# Variants of a nanobody against a NIPSNAP-domain protein

A tryptophan catches the eye first. It sits in a loop of our target, a NIPSNAP domain-containing protein from a Chloroflexota bacterium, with a proline beside it and acidic residues close behind. Next to that loop runs a helical surface that mixes greasy side chains with polar and acidic ones. The binder is a nanobody, and residues in both chains are numbered sequentially.

Target sequence: MIWTLAAWAGWRSSQVEAAEGLNMVRHRMHVVAEMGKYREAMAWISEMNAASRKLGLPEATAWSPISGEFNYIILETEYEDLASFDASQNKFQSDPQAMAVFRRGIDWGSHSHWPKDEVLISAPTIA

Starting nanobody: QVQLVESGGGLVQAGDSLRLSCAASGRTALIYAVAWFRQAPGKEREFVAAIRWFYGIPYYADSVRGRFTISKDNAKNTVNLRMNSLKSEDTAIYYCAAMTYRNQGDPPAAGNYDYWGQGTQVTVSS

Modelled complex:
Amino acid sequence: MIWTLAAWAGWRSSQVEAAEGLNMVRHRMHVVAEMGKYREAMAWISEMNAASRKLGLPEATAWSPISGEFNYIILETEYEDLASFDASQNKFQSDPQAMAVFRRGIDWGSHSHWPKDEVLISAPTIA
Amino acid sequence: QVQLVESGGGLVQAGDSLRLSCAASGRTALIYAVAWFRQAPGKEREFVAAIRWFYGIPYYADSVRGRFTISKDNAKNTVNLRMNSLKSEDTAIYYCAAMTYRNQGDPPAAGNYDYWGQGTQVTVSS
């Protein structure tokens, strides 16, 4: 799988400060499977979700664009707040089995192979 | 707010190895990547290596590829730079820097890094 940085996070620091500890957080990861590797990418996503489930962590929802680039998958995971997001990342990163699954998905990368991801915070509405 | 503290600098001889550490604290969930930069006297600040905070994927400057290894200790929220086969031209103050999700961008571009440590001196003698 070749990782592509497809989107730039437009998130501003003032929004982060206002939302910390009070708003839902959504982590979004962009997955670009090599041509002919879509089934393998979906299997890997299932393995990633199984790893999260074993750790008691939220599972990702996979989205496939109706238009645009072939073999493009968006993974979204929701968390109650930034603290929960941080704790979940630390728990996942500290588990050797989970990280081994994750690394299988990134071993396909080459030069600009840092996966693009974004952290979104629910915006407050005016009452 | 992220705080970064470097350690591990010192005086070594050419050919030796040295390990630098960068301890991150504060709101580390905001960290997208951590990098090492260096600056020798009278020279511009130079990118050395970066690592994606969550994924552990490294990126190296050509001048250090194959000699230096960047890694992350997830339990300690620490990024390490293992420097092997040191040369006199590696003498510099080494700075740890953090890029947040807000400023995601090219790893060598120092302007993308919002938080910086105070630096640690590495001196390589002949």

That tryptophan is the target's Trp114. In the starting design, the binder's Tyr32, Ala33, Ala50, Arg52, Tyr59 and Pro107 all pack against it. Arg52 also forms a salt bridge with target Asp117, and Tyr55 and Phe54 reach towards the helices. Every structure and every change in binding here is a model's prediction, not an experimental observation.

1. We begin with p.Leu30Arg/p.Arg52Ile. Leu30, in CDR1, has no steady target contact; Arg52, in CDR2, packs on Trp114 and pairs with Asp117. Taken as a pair, these mutations may well bind the target less tightly than the current lead, by prediction. The model cannot place either new side chain reliably. Isoleucine has no charge to offer Asp117, which probably hurts, though the pair leaves the blame unassigned. The starting design stays.

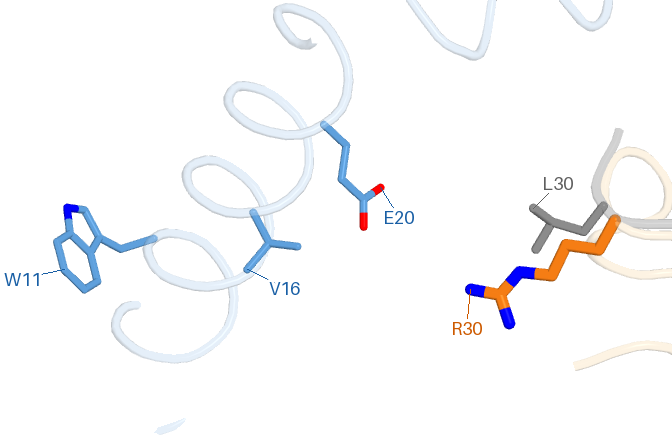
Close-up of p.Leu30Arg, with the old side chain in gray, the new one in orange and target residues Trp11, Val16 and Glu20 in blue. In every panel, a dashed line is a polar contact in that particular model; some don't hold up in repeat predictions, and the text doesn't count them.

2. Next comes p.Arg27Lys, in CDR1. The arginine packs on target Glu20 and forms a salt bridge with it. p.Arg27Lys vs. the current lead: predicted equivalent. Lysine makes only slight contact with Glu20, so the arginine's salt bridge probably contributes little to binding overall. The lead keeps Arg27.

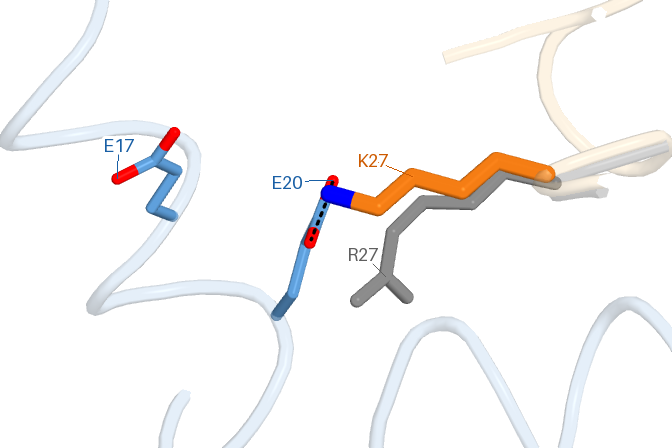
Close-up of p.Arg27Lys near target residues Glu17 and Glu20.

3. The third variant is p.Arg52Ile/p.Gln104Arg. Arg52 has the Trp114 and Asp117 contacts we have met; Gln104, in CDR3, hydrogen-bonds to the backbone of Asp117. Note on p.Arg52Ile/p.Gln104Arg: predicted binding goes down. Neither replacement settles into a dependable position. Losing the positive charge at 52 is again a plausible cause, but the mutation at 104 could share it. The lead is unchanged.

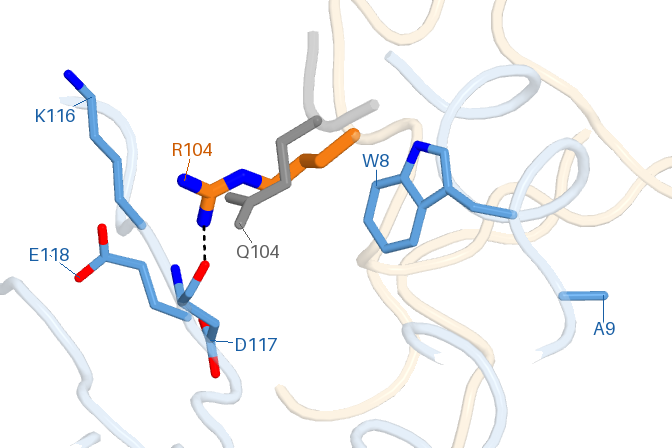
Close-up of p.Gln104Arg with target residues Trp8, Ala9, Lys116, Asp117 and Glu118.

4. Now p.Tyr32Lys, in CDR1, where the tyrosine packs on Trp114. Taken alone, the p.Tyr32Lys variant may well bind the target more tightly than the current lead, the model predicts. Lys32 makes light contact with Asp117, while the binder's Arg52 gains a hydrogen bond to the backbone of target Pro115. A positive charge near an acidic residue is the likely benefit, and it appears to outweigh the lost aromatic packing. Lys32 is carried forward.

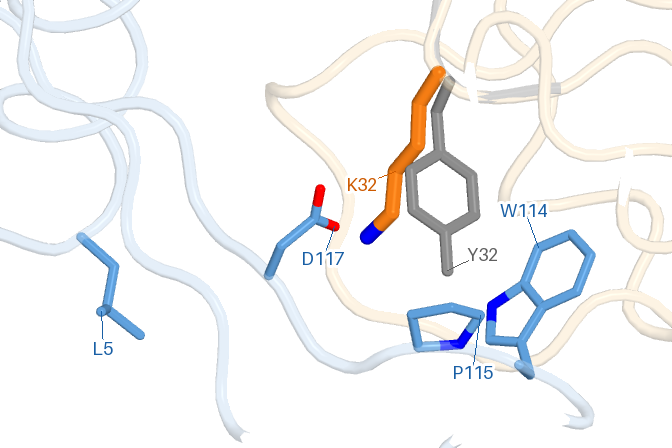
Close-up of p.Tyr32Lys with target residues Leu5, Trp114, Pro115 and Asp117.

5. On that new lead we try p.Tyr55Ile/p.Arg102Asp. Tyr55, in CDR2, packs on target Met29, Phe102, Pro115 and Asp117, and hydrogen-bonds to Asp117. The binder's Arg102, in CDR3, makes a backbone hydrogen bond to target Arg12. p.Tyr55Ile/p.Arg102Asp vs. the current lead: predicted much weaker. Neither new residue has a trustworthy placement. Isoleucine lacks the ring and the hydroxyl, a likely loss, but the two mutations cannot be separated here. The lead stands.

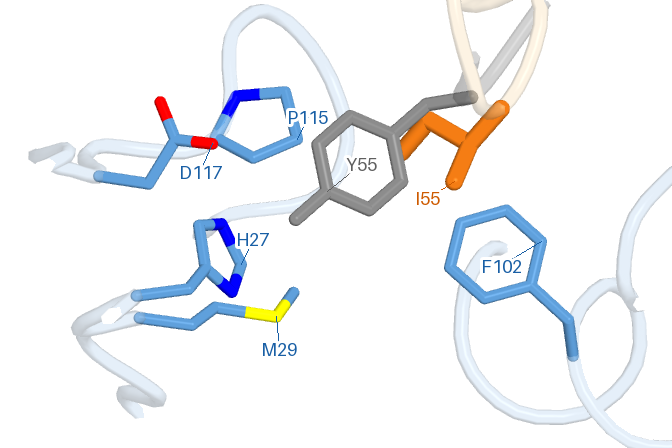
Close-up of p.Tyr55Ile, laid onto the earlier design's pose, with target residues His27, Met29, Phe102, Pro115 and Asp117.

6. In CDR3 we turn to p.Tyr101Asn. The tyrosine packs on target Asp117 and Val119. Note on p.Tyr101Asn: predicted binding goes down. The asparagine's position is uncertain in the model. It is smaller and has no aromatic ring, so lost packing is the probable reason. Tyr101 remains.

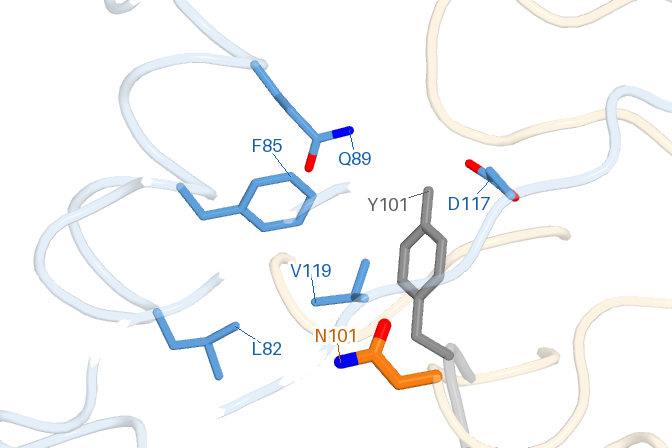
Close-up of p.Tyr101Asn, laid onto the earlier design's pose, with target residues Leu82, Phe85, Gln89, Asp117 and Val119.

7. Here is p.Ile57Val/p.Tyr101Lys. Ile57, in CDR2, packs on target Ile106 and Pro115; Tyr101 packs on Asp117 and Val119. As a pair, these mutations may well bind the target far less tightly than the current lead, on the model's reckoning. No clear contacts emerge for either replacement. Lysine brings a positive charge towards Asp117 but no ring, so the missing aromatic surface may matter more; the change at 57 clouds the reading. The lead holds.

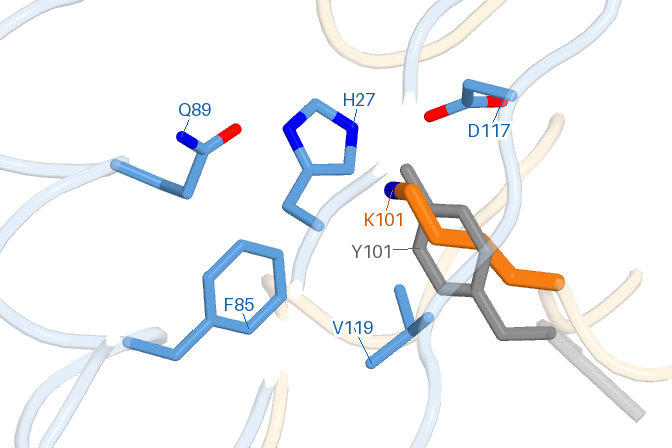
Close-up of p.Tyr101Lys with target residues His27, Phe85, Gln89, Asp117 and Val119.

8. Back to position 55, this time by itself: p.Tyr55Val. The tyrosine still packs on Met29, Phe102, Pro115 and Asp117, with its hydrogen bond to Asp117. p.Tyr55Val vs. the current lead: predicted much weaker. The model is unsure where the valine goes. A small aliphatic side chain can replace neither the ring nor the hydroxyl, which plausibly explains the large drop. Tyr55 stays.

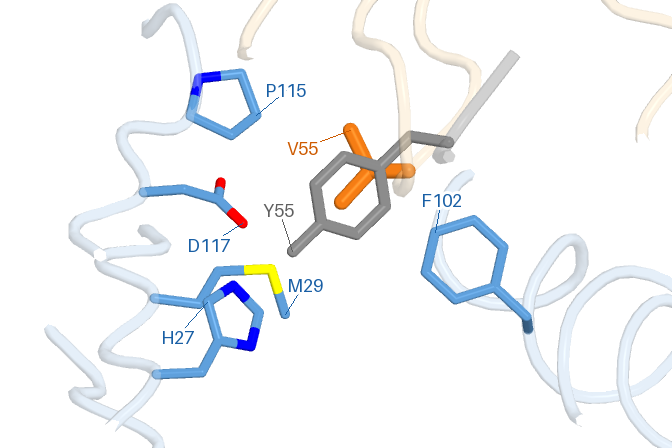
Close-up of p.Tyr55Val with target residues His27, Met29, Phe102, Pro115 and Asp117.

9. Two mutations near the tryptophan follow: p.Ala33Phe/p.Arg52Met. Ala33, in CDR1, packs on Trp114. Arg52 packs there too, hydrogen-bonds to the backbone of Pro115 and forms its salt bridge with Asp117. Note on p.Ala33Phe/p.Arg52Met: predicted binding goes down sharply. Neither side chain can be positioned with confidence. Methionine cannot replace arginine's charge, a likely part of the trouble, though the bulkier residue at 33 may contribute. The lead is untouched.

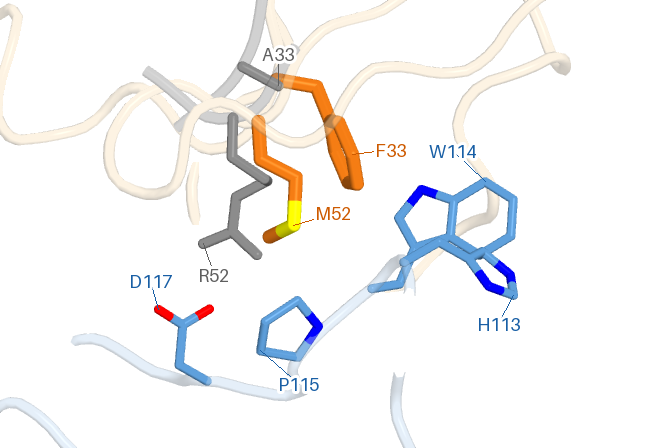
Close-up of p.Ala33Phe/p.Arg52Met with target residues His113, Trp114, Pro115 and Asp117.

10. Consider p.Arg52Lys/p.Tyr55Arg. Arg52 has the three kinds of contact just described, and Tyr55 has its packing and its bond to Asp117. Together, these mutations may well bind the target more tightly than the current lead, the model suggests. The whole pose shifts. Lys52 keeps the salt bridge, the backbone bond to Pro115 and the packing on Trp114, while Arg55 packs on target Phe92, Met99 and Phe102 and makes a backbone hydrogen bond to Gln93. Lys32 now bonds to the backbone of Asp117, and Phe54 moves from Gln93 to His27 and Met29; Arg27's packing on Glu20 and Ala29's bond to Asp86 disappear. Retained positive charge at 52 fits the result, but the pair's gain cannot be divided. Both mutations are carried forward.

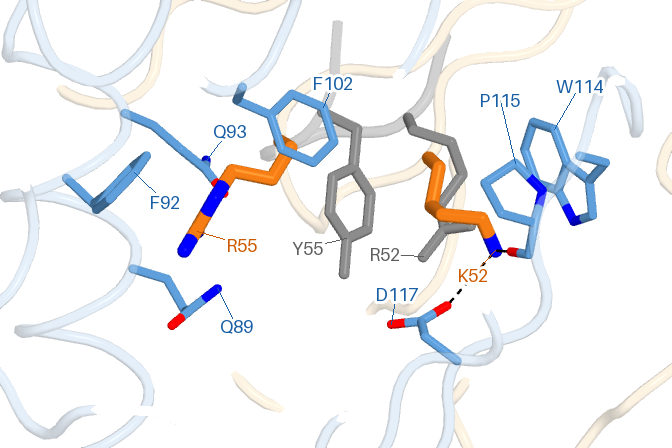
Close-up of p.Arg52Lys/p.Tyr55Arg with target residues Gln89, Phe92, Gln93, Phe102, Trp114, Pro115 and Asp117.

11. In this shifted pose we test p.Tyr101Glu. Tyr101 now packs on Asp117, Glu118 and Val119 and hydrogen-bonds to Asp117. p.Tyr101Glu vs. the current lead: predicted much weaker. The glutamate finds no reliable place. It loses the aromatic ring, as the earlier replacements here do, and that is the simplest explanation. Tyr101 remains.

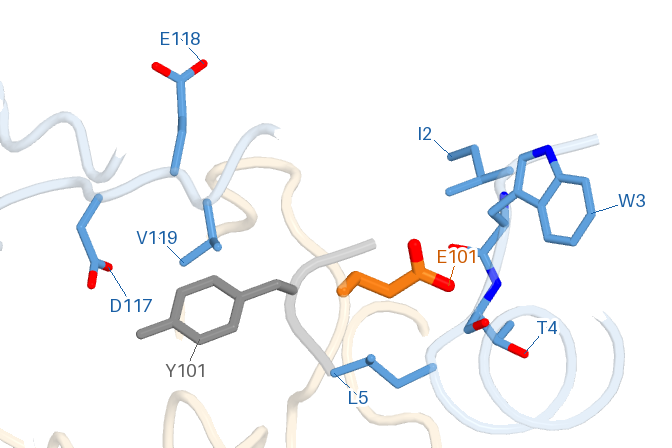
Close-up of p.Tyr101Glu with target residues Ile2, Trp3, Thr4, Leu5, Asp117, Glu118 and Val119.

12. The next variant is p.Arg55Tyr/p.Gln104Arg. Arg55 packs on Phe92, Met99 and Phe102, with its backbone bond to Gln93; Gln104 makes only light contact with Lys116, Asp117 and Glu118. Note on p.Arg55Tyr/p.Gln104Arg: predicted binding falls a long way. Tyr55 returns to Met29 and Phe102, and Arg104 has no steady partner. The binder's Lys72 gains a bond to Gln93, but Asn74 loses one, and Lys52 no longer packs on Asp117. Arg104 may suffer from nearby Lys116, like charge facing like, yet the pair hides each mutation's share. The lead keeps Arg55 and Gln104.

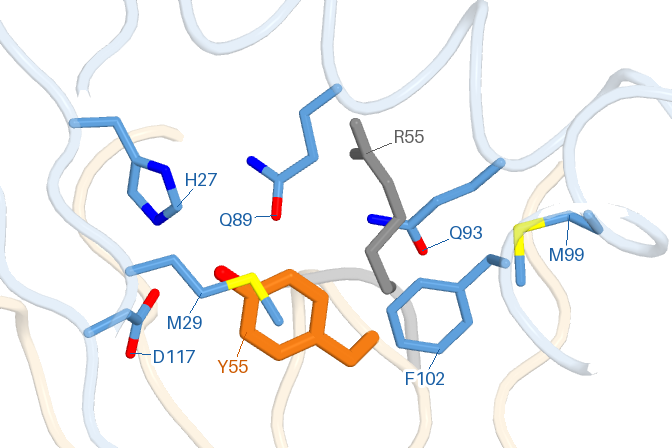
Close-up of p.Arg55Tyr with target residues His27, Met29, Gln89, Gln93, Met99, Phe102 and Asp117.

13. Now p.Ala33Tyr/p.Lys52Arg. Ala33 packs on Trp114; Lys52 packs on Trp114 and Asp117, bonds to the backbone of Pro115 and pairs with Asp117. Taken together, these mutations may well bind the target less tightly than the current lead, according to the model. Arg52 keeps only the salt bridge, and Tyr33 has no steady contact. Lys32 loses its bond to Asp117, and Ala50 its packing on Trp114. The larger side chain at 33 may disturb this tight region, but the variant does not isolate it. The lead stays.

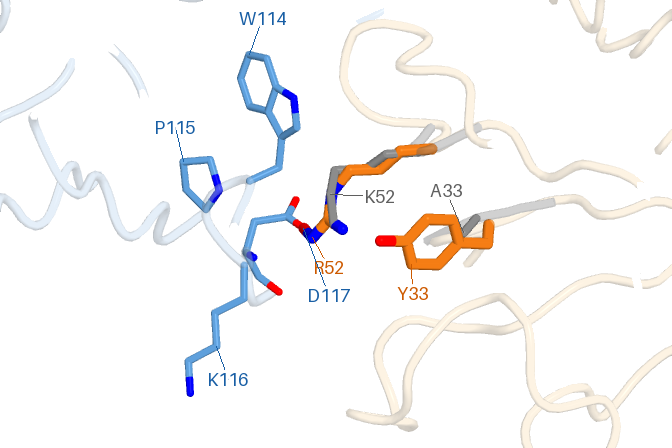
Close-up of p.Ala33Tyr/p.Lys52Arg with target residues Trp114, Pro115, Lys116 and Asp117.

14. We return to CDR3 with p.Tyr101Arg. The tyrosine has the same packing on Asp117, Glu118 and Val119, and the bond to Asp117. p.Tyr101Arg vs. the current lead: predicted much weaker. The arginine's placement is not dependable. Even a charge opposite to the target's acids does not rescue binding, so the aromatic ring again looks like the missing piece. Tyr101 is kept.

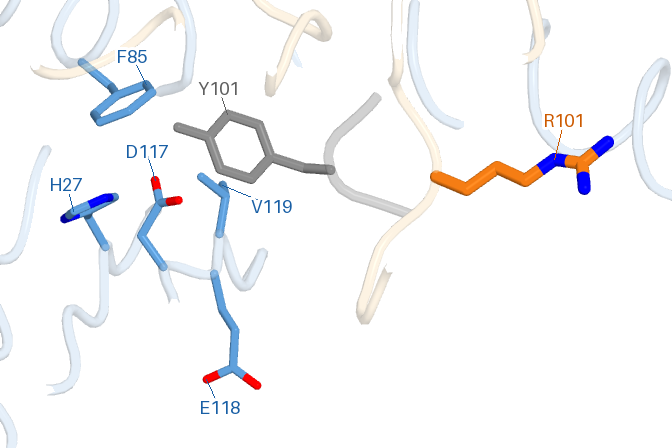
Close-up of p.Tyr101Arg, laid onto the earlier design's pose, with target residues His27, Phe85, Asp117, Glu118 and Val119.

15. At the tip of CDR2 we try p.Phe54Ser. The phenylalanine packs on target His27, Met29 and Gln89. Note on p.Phe54Ser: predicted binding goes down. Ser54 keeps some packing on Gln89 and makes a backbone bond to Gln93, but Arg55 loses its own bond there, and Lys52 and Tyr101 stop packing on Asp117. Serine is small and polar, so lost aromatic contact is the likely cost. Phe54 remains.

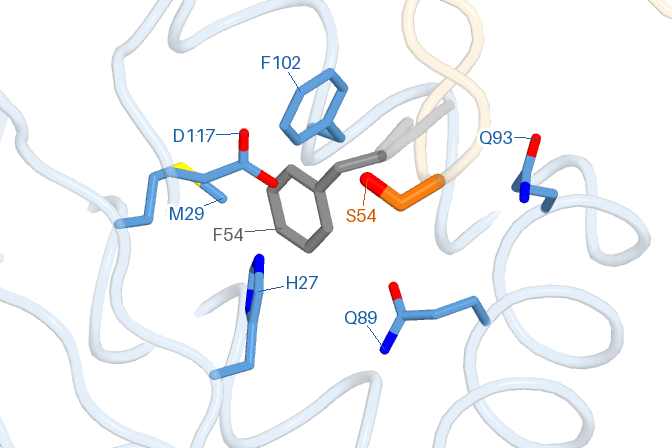
Close-up of p.Phe54Ser with target residues His27, Met29, Gln89, Gln93, Phe102 and Asp117.

16. Position 27 comes up again with p.Arg27Asn. The arginine has a salt bridge with Glu20. Taken alone, the p.Arg27Asn variant may well bind the target as tightly as the current lead, by prediction. Asn27 only grazes Glu20, and Lys52 loses its packing on Asp117. An uncharged residue does as well as lysine did, so this edge salt bridge seems dispensable. The lead retains Arg27.

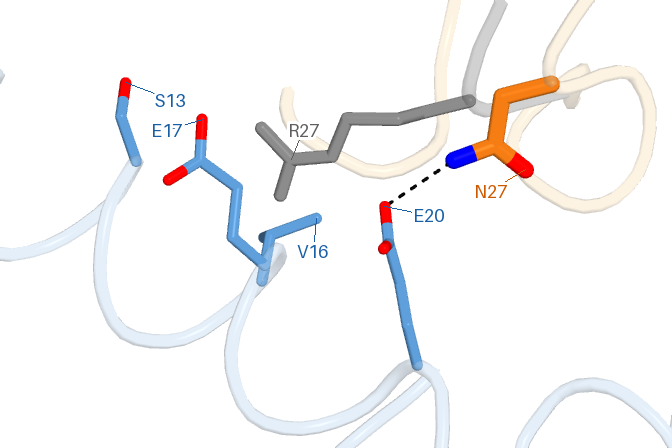
Close-up of p.Arg27Asn with target residues Ser13, Val16, Glu17 and Glu20.

17. And now p.Phe54Tyr, with the phenylalanine again on His27, Met29 and Gln89. p.Phe54Tyr vs. the current lead: predicted stronger. Tyr54 packs on Phe85, Asp86 and Gln89 and hydrogen-bonds to Asp86. Asn74 gains packing on Gln93, while Lys52 and Tyr101 lose theirs on Asp117. Tyrosine keeps the ring and adds a hydroxyl that can bond to an acid, the probable advantage. Tyr54 is carried forward.

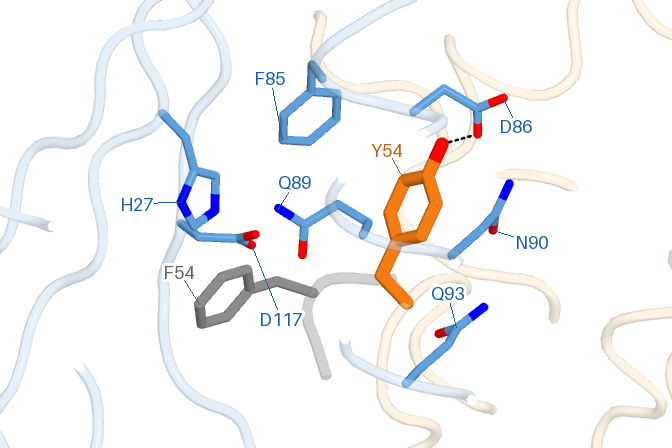
Close-up of p.Phe54Tyr with target residues His27, Phe85, Asp86, Gln89, Asn90, Gln93 and Asp117.

That variant is the best overall, predicted to bind far more strongly than the starting design. It carries p.Tyr32Lys, p.Arg52Lys, p.Phe54Tyr and p.Tyr55Arg.

Final nanobody: QVQLVESGGGLVQAGDSLRLSCAASGRTALIKAVAWFRQAPGKEREFVAAIKWYRGIPYYADSVRGRFTISKDNAKNTVNLRMNSLKSEDTAIYYCAAMTYRNQGDPPAAGNYDYWGQGTQVTVSS

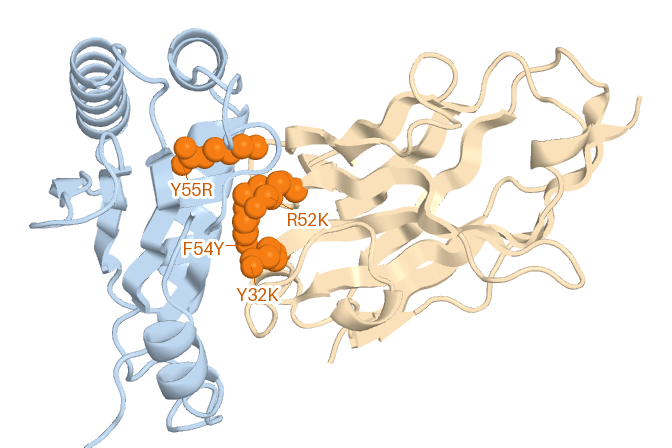
The whole final complex, with the target in pale blue, the binder in pale orange and the side chains that differ from the start as orange spheres.

So what does this target want from a binder? Around Asp117, the predictions favor positive charge: lysine at 32, supported by a test on its own, and lysine or arginine at 52. Uncharged residues at 52 appear only in weaker variants, though always beside a second mutation. Position 101 wants tyrosine; asparagine, glutamate and arginine each fail to replace it in the model, whatever their charge. Position 54 wants an aromatic ring, preferably with tyrosine's hydroxyl near Asp86, and serine is a poor substitute. Position 55 depends on the pose: tyrosine serves the early one, where valine is costly, and arginine suits the later one against Phe92, Met99 and Phe102, though its own share is never isolated. Around Trp114, small Ala33 and Ala50 pack alongside Tyr59 and Pro107. Large aromatics at 33 are best avoided, with some doubt, since both were tested in pairs; the same caution covers arginine at 104. Position 27 is forgiving, so effort is better spent elsewhere.